Scientist: The target is a short-chain dehydrogenase from an Actinomycetes bacterium, possibly just one domain, and the binder is a nanobody.

Target sequence: MPTLLTFGARNVGRVLARELARDGWNSAGVARMQMTGGSARRGMPTRGPWAAAAFATRALTQSVAAELRERNVHVALVIVDAIIESEKTADWLKGDPAEKSASMEEIARAIAYLHAQSPRAWTHELQLTPALETWVP

Starting nanobody: QVQLVESGGGLVQAGGSLRLSCGASGTIDYIDKRGWYRQASGKQRELVASIWSDGLPTYADSVKGRFTISRDNAKNTVYLQMNSLKPEDTAVYYCKALSYSDMDIYDYWGQGTQVTVSS

This is the structural model for those sequences.
């Protein structure tokens, strides 16, 4: 059965793969999940190059999804519109409310949901935004 | 690359006030968070206060009610207003900045500014 293949920031993709493995997932399969940040939905002041790259990733993910649909492969874009809690960000997030950052565990749960979807209800884009993030599309 | 420049340090008597400034320049995209850290002689560096780009602040317990962190978006500058200073606040104060892009994190440190509180 399909298993997650992540594209995006290499460090986040590796950590996410470990969380999915802890839940009994494996990385071999036919589903493809592309990850990106909130810049895929908006251009903010001074973030034009980041937004351009993220919008390009979004467009490419759509093209790949259309191509692989005929092979019964579910391709989805997961937009994580937040700083993600990890070993690298822990010092920065110390003292902040938990709802200011995204959880790797919650992201993994969302991806597992996408993977389990029937072809009658494939999600293409899913945005995850912590409650205290001040921007919502 | 981000360059952070602290200013406003100096010598002050206990009970006095200082205002630190952290200006940011260079090839900067967006700075998501800035914080002030301090290091007293022979001690580890500790967080004093931080502020997100949307204005959400965090303070160490030892400075709550005495210190206020704020930002001026037009000047790309973050301030630390330090009131009711105590000798225990004597330290080198460093500005740190976080830029988060595509789930990667980039951070930058300033050179530090000395704050000395005489008893």
């Amino acid at each position: 059965m399909p298993t997650l293949l992540t594209f995006g920031a290499r460090n986040v993709g590796r950590v996410l793969a470990r969380e999915l493995a802890r839940d009994g997932w494996n990385s071999a399969g036919v589903a493809r999940m592309q990850m990106t940040g909130g810049s895929a939905r908006r251009g903010m002041p001074t973030r034009g190059p980041w937004a351009a790259a993220a919008f390009a990733t979004r467009a490419l993910t759509q093209s790949v999804a259309a191509e692989l649909r005929e092979r019964n492969v579910h391709v989805a874009l997961v937009i994580v519109d937040a700083i993600i809690e990890s070993e690298k960000t822990a010092d920065w997030l110390k003292g902040d409310p938990a709802e200011k950052s995204a959880s790797m565990e919650e992201i993994a749960r969302a991806i597992a949901y996408l993977h389990a979807q029937s072809p009658r209800a494939w999600t293409h884009e899913l945005q995850l935004t912590p409650a205290l993030e001040t921007w919502v599309p | 690359q981000v360059q952070l420049v602290e200013s406003g340090g100096g010598l002050v008597q206990a009970g006095g006030s200082l205002r630190l400034s952290c200006g940011a320049s260079g090839t900067i995209d967006y700075i998501d968070k800035r914080g002030w850290y301090r290091q007293a002689s022979g001690k580890q560096r500790e967080l004093v206060a931080s502020i997100w780009s949307d204005g959400l602040p965090t303070y160490a317990d030892s400075v709550k009610g005495r210190f206020t962190i704020s930002r001026d978006n037009a000047k790309n500058t973050v301030y630390l207003q330090m009131n009711s200073l105590k000798p225990e606040d004597t330290a080198v104060y460093y500005c740190k900045a976080l830029s988060y892009s595509d789930m990667d994190i980039y951070d930058y440190w300033g050179q530090g500014t000395q704050v000395t509180v005489s008893s």

What is the site like?

Colleague: It spans helices, strands and loops, mixing exposed tryptophans, aliphatic side chains and charges. Numbering runs sequentially along each chain, without an antibody scheme. Nothing here is measured: every structure and every effect on binding is computed.

Scientist: With the starting nanobody as the reference, should D54E/S101F bind worse?

Colleague: No, it is predicted to bind about the same, so the reference stays. In CDR2, D54 forms a salt bridge with the target's K100; the longer glutamate loses it and only grazes the target's T134. In CDR3, phenylalanine rests against the target's W50, as serine does. Either both changes matter little or they cancel.

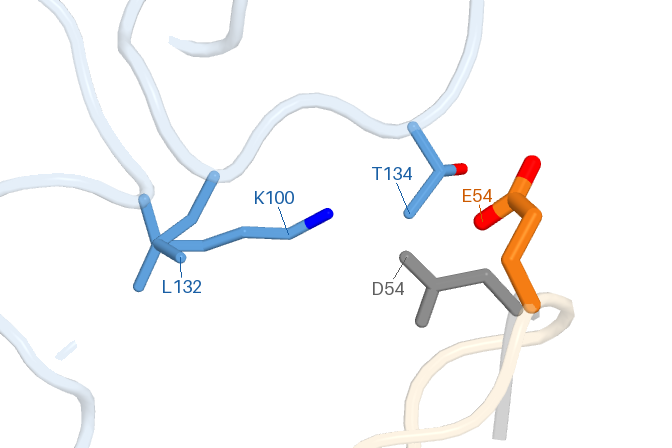
D54E is shown near target K100, L132 and T134, with the old side chain gray, the new one orange and target residues blue. These views use one predicted model apiece and draw its polar contacts as dashes; the text goes by what most predictions agree on, which may be fewer bonds.

Scientist: How would T58G/D107V change engagement with the target?

Colleague: It weakens predicted engagement, so neither is kept. T58 in CDR2 lies against the target's G95 and hydrogen-bonds to its D96, while D107 in CDR3 touches its W92. Neither replacement holds a steady contact, and new packing elsewhere apparently cannot compensate.

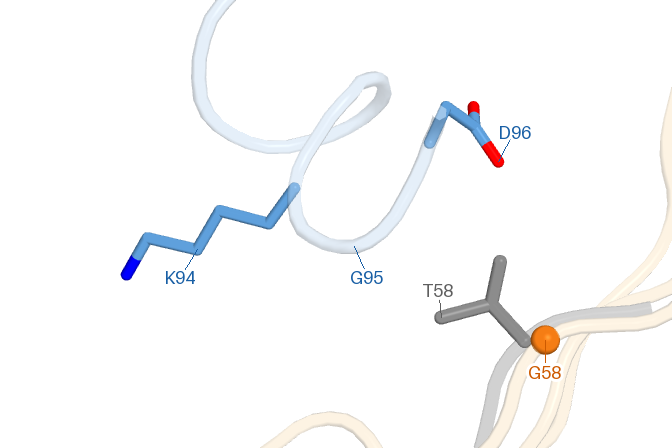
T58G is shown with target K94, G95 and D96.

Scientist: Does D29I/D102N do anything to binding at all?

Colleague: Not really; the prediction is neutral and the reference stands. Isoleucine at CDR1 position 29 meets the target's W50 just as aspartate does. CDR3 position 102 only brushes the target with either side chain, so there seems little to lose in this pose.

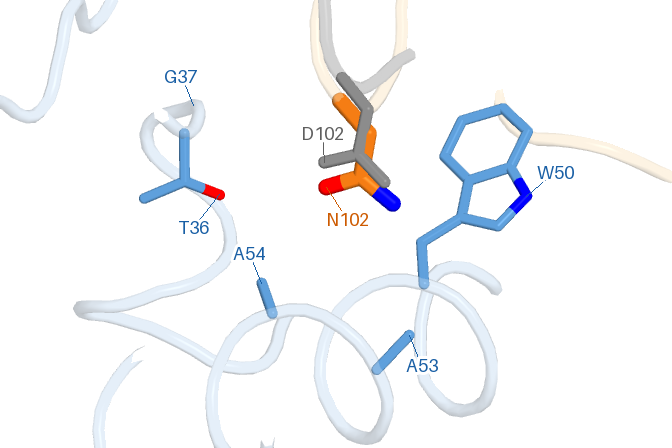
D102N is shown with target T36, G37, W50, A53 and A54.

Scientist: Should L56E/D102N bind worse than the reference?

Colleague: Yes, it is predicted to, and is dropped. L56 in CDR2 nestles against the target's P97 and K100, whereas glutamate finds no lasting partner. N102 again makes only glancing contact. Since D102N also appears in the neutral pair, lost nonpolar packing at 56 is the likelier cause.

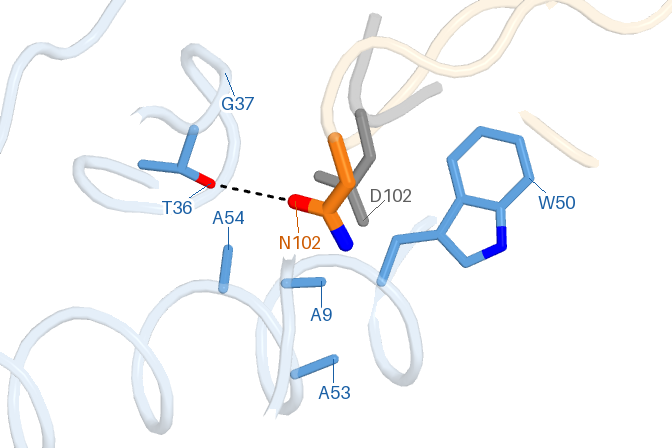
D102N is shown with target A9, T36, G37, W50, A53 and A54.

Scientist: What would K33G/K96G do to engagement?

Colleague: It weakens it greatly in the prediction, and is set aside. In the reference, CDR1's K33 forms a salt bridge with the target's D96 and hydrogen-bonds to the backbone of its W92. Both binder lysines also lie against that tryptophan. Glycines offer none of this, and the candidate has no reliable pose to inspect.

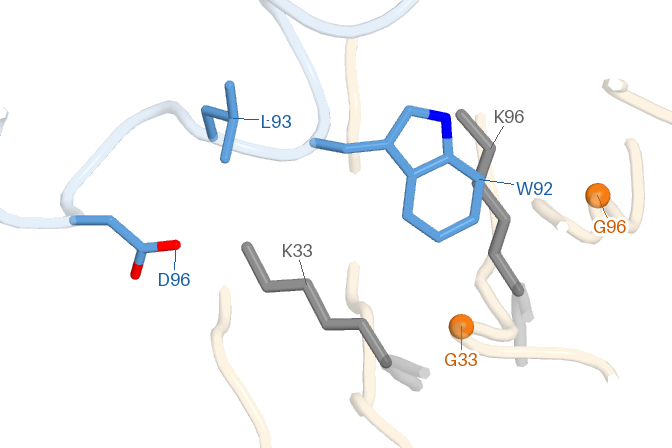
K33G/K96G is shown with target W92, L93 and D96.

Scientist: Does D54S/Y100S affect binding?

Colleague: Yes, it weakens predicted binding, so the reference holds. S54 still touches the target's T134 but lacks the salt bridge to its K100. In CDR3, S100 keeps the backbone hydrogen bond to the target's R47 but loses the tyrosine ring's packing against target A82 and I83. Either loss could contribute.

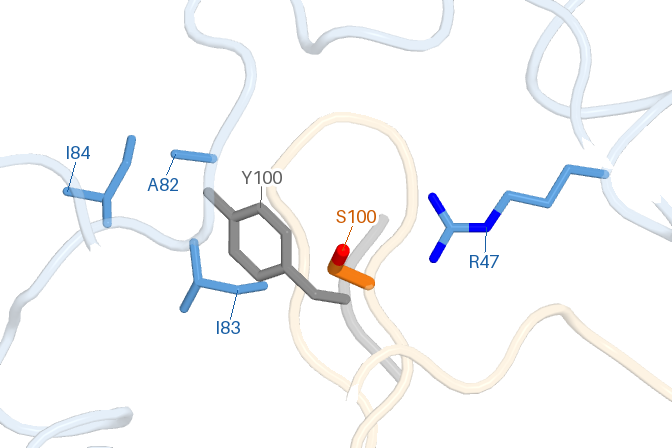
Y100S is shown with target R47, A82, I83 and I84.

Scientist: Would K33H/W52E bind worse?

Colleague: Yes, far worse by prediction, and it is discarded. CDR2's W52 fits among the target's I83, L93, D96 and K100 and hydrogen-bonds to that aspartate. Glutamate would put negative charge beside it, while histidine at 33 is shorter than lysine and mostly uncharged. That is inference, since no dependable pose emerges.

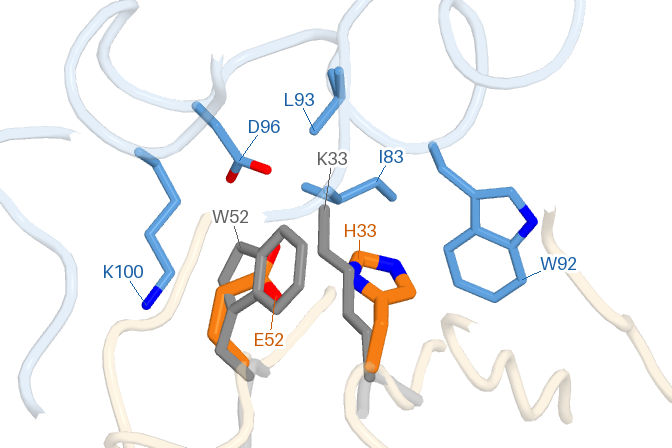
W52E/K33H is laid onto the reference pose, with target I83, W92, L93, D96 and K100.

Scientist: How would K96R/M103F change engagement?

Colleague: It strengthens modelled engagement and becomes the reference. Both sit in CDR3. R96 retains lysine's contact with the target's W92 and adds a salt bridge to its D91. F103 occupies methionine's largely nonpolar pocket by target A9, V12, T36 and I84, trading contact with M35 for V80. The binder's D102 also gains a hydrogen bond to target S39. Charge pairing and aromatic filling could both help.

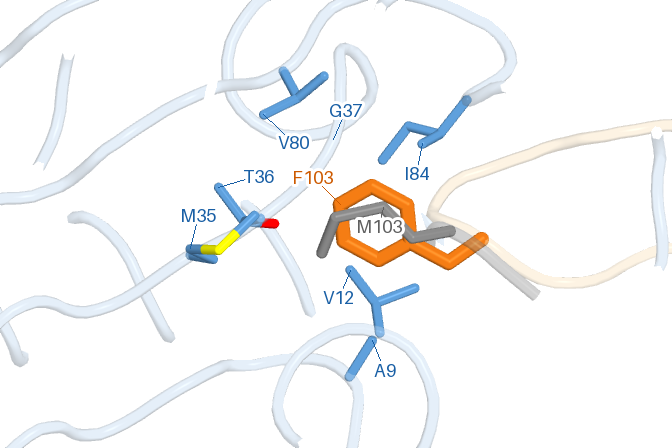
M103F is shown with target A9, V12, M35, T36, G37, V80 and I84.

Scientist: Does S99V/Y106F make any difference?

Colleague: Yes, it strengthens predicted binding, and both CDR3 substitutions carry forward. Position 99 exchanges a hydrogen bond to the target's R47 for packing against its W50, which position 106 touches with either ring. CDR1 contacts shift too: I28 reaches that tryptophan and D29 meets target T46. A less polar surface around the tryptophan may be the benefit.

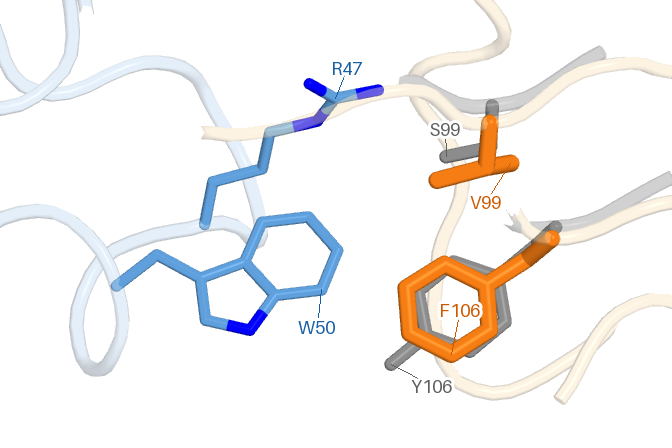
S99V/Y106F is shown with target R47 and W50.

Scientist: Should L56F/S101P bind worse than this reference?

Colleague: No, it is expected to bind better, and takes over as the reference. F56 keeps leucine's contacts with target P97 and K100 and extends to L132. P101 gives up serine's hydrogen bond to target S39 but lies against R47 and W50, and may stiffen CDR3. The binder's D102 gains a hydrogen bond to the target's G38 backbone, though its I28 and V99 leave the tryptophan. The two substitutions share the credit.

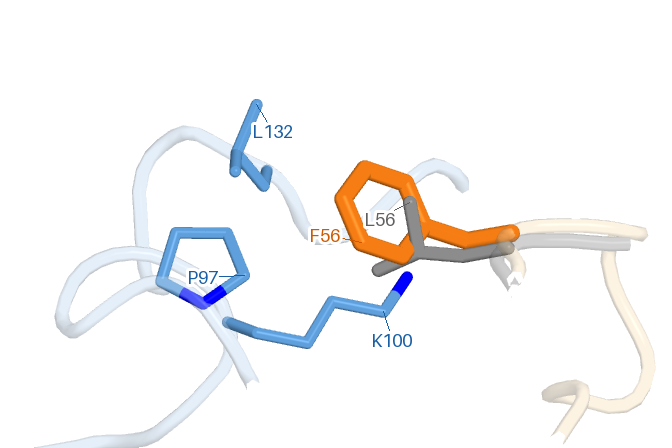
L56F is shown with target P97, K100 and L132.

Scientist: How would engagement respond to L98I/F103L?

Colleague: It is predicted to weaken sharply, so neither stays. In CDR3, I98 still touches the target's W92, as leucine does. L103 reaches target F7 but loses phenylalanine's contacts with V12, V80 and I84, suggesting an underfilled pocket. The binder's K33 also stops packing against the tryptophan, so the damage may extend further.

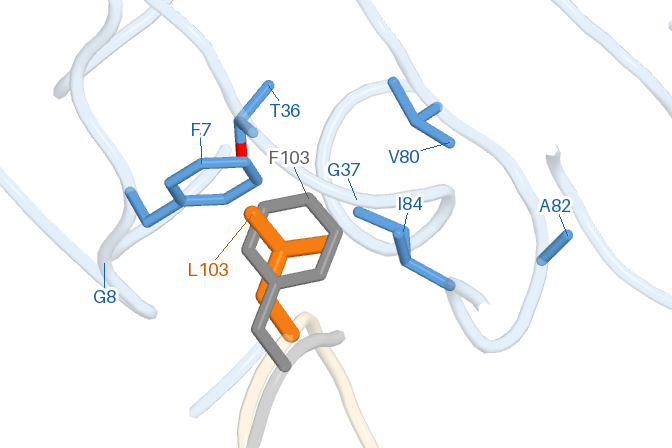
F103L is shown with target F7, G8, T36, G37, V80, A82 and I84.

Scientist: Does D54S/D102S do anything to binding?

Colleague: Yes, predicted binding falls steeply, and the reference remains. S54 loses the salt bridge to target K100 and a hydrogen bond to T134. D102 now hydrogen-bonds to the backbone of target G38 and S39 and to the latter's side chain; serine keeps only the side-chain bond. A position that is marginal at the start seems to matter in this pose.

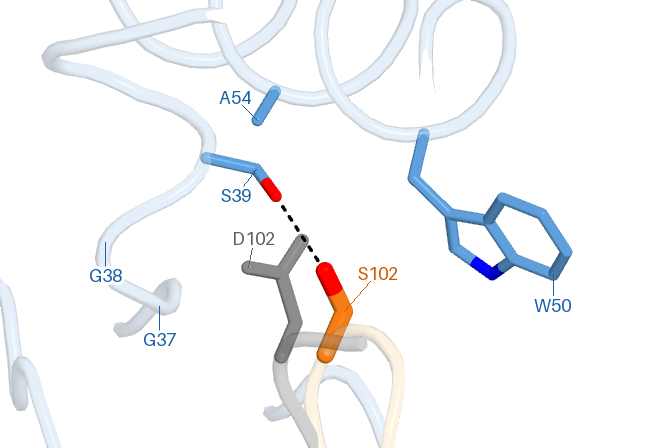
D102S is shown with target G37, G38, S39, W50 and A54.

Scientist: Is K33L/D107F likely to bind worse?

Colleague: Yes, the prediction is much worse, and it is not kept. Leucine cannot reproduce K33's salt bridge to target D96 or its hydrogen bond to the W92 backbone. Phenylalanine cannot make the hydrogen bond D107 now forms with that tryptophan. Those polar links probably matter, though the candidate's placement is too uncertain to check.

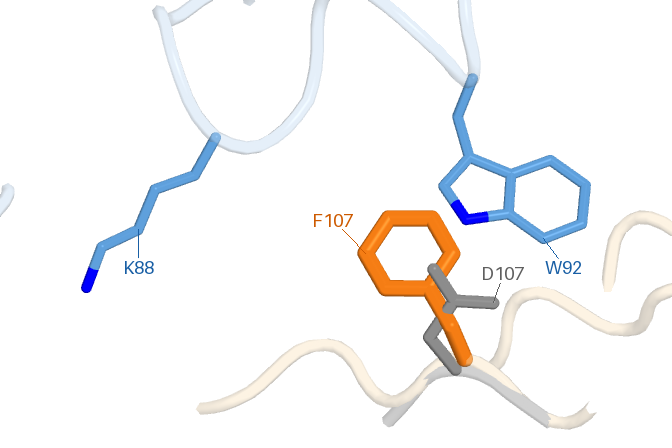
D107F is laid onto the reference pose, with target K88 and W92.

Scientist: How would D32N/I105L alter engagement?

Colleague: It weakens computed engagement, leaving the reference in place. In CDR1, the salt bridge from D32 to the target's R47 becomes a hydrogen bond from neutral asparagine. In CDR3, L105 keeps isoleucine's contact with target T89 but loses K88. Charge and shape may both count, even in conservative substitutions.

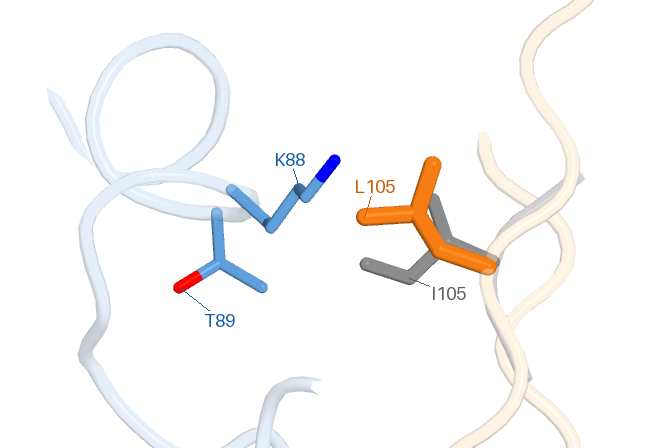
I105L is shown with target K88 and T89.

Scientist: Does Y30L/L98E change binding?

Colleague: Yes, it greatly weakens predicted binding and is dropped. In CDR1, L30 keeps tyrosine's contacts with target M44 and R47 and adds backbone hydrogen bonds, while E98 still touches target W92. Those contacts hardly explain the drop. Charge beside the tryptophan may be costly; the binder's K33 also loses its packing there, and its Y100 loses a hydrogen bond to the target's I84 backbone.

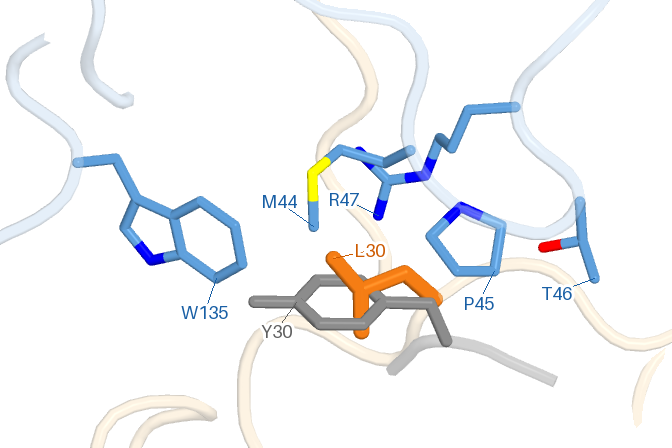
Y30L is shown with target M44, P45, T46, R47 and W135.

Scientist: Which design comes out best overall?

Colleague: The one carrying L56F/K96R/S99V/S101P/M103F/Y106F, which has a confidently modelled interface and is predicted to bind far better than the start.

Final nanobody: QVQLVESGGGLVQAGGSLRLSCGASGTIDYIDKRGWYRQASGKQRELVASIWSDGFPTYADSVKGRFTISRDNAKNTVYLQMNSLKPEDTAVYYCRALVYPDFDIFDYWGQGTQVTVSS

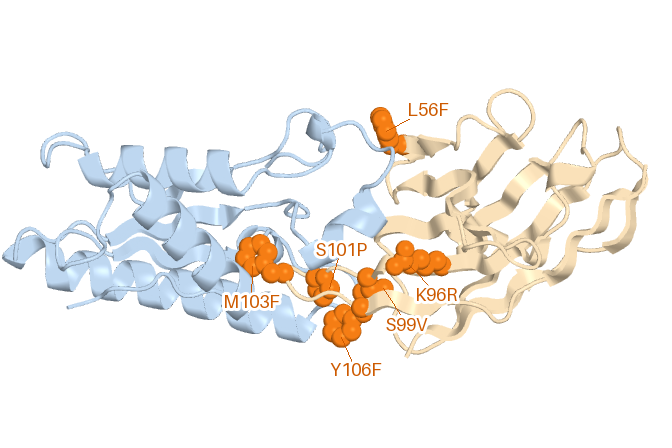
The final complex is shown with the target pale blue, the binder pale orange and side chains that differ from the start as orange spheres.

Scientist: So what does this target want from a binder?

Colleague: The predictions favor aromatic packing framed by complementary charges, though paired substitutions leave individual contributions uncertain. The binder's F103 fills the pocket by target V12, V80 and I84, its W52 and Y100 cover target I83, and its F56 reaches target P97 and L132. Nonpolar binder residues suit the rest: P101 and F106 at target W50, L98 at target W92, and I105 at target K88 and T89.

For charges, they favor binder K33 with target D96, binder R96 with target D91, binder D32 with target R47 and, less clearly, binder D54 with target K100. The binder's T58, D102 and D107 supply hydrogen bonds.

They argue against replacing the binder's K33, since every candidate doing so loses a credible pose, against shrinking its interface aromatics or neutralizing its bonded aspartates in this final pose, and against glutamate at its packing positions 52, 56 and 98.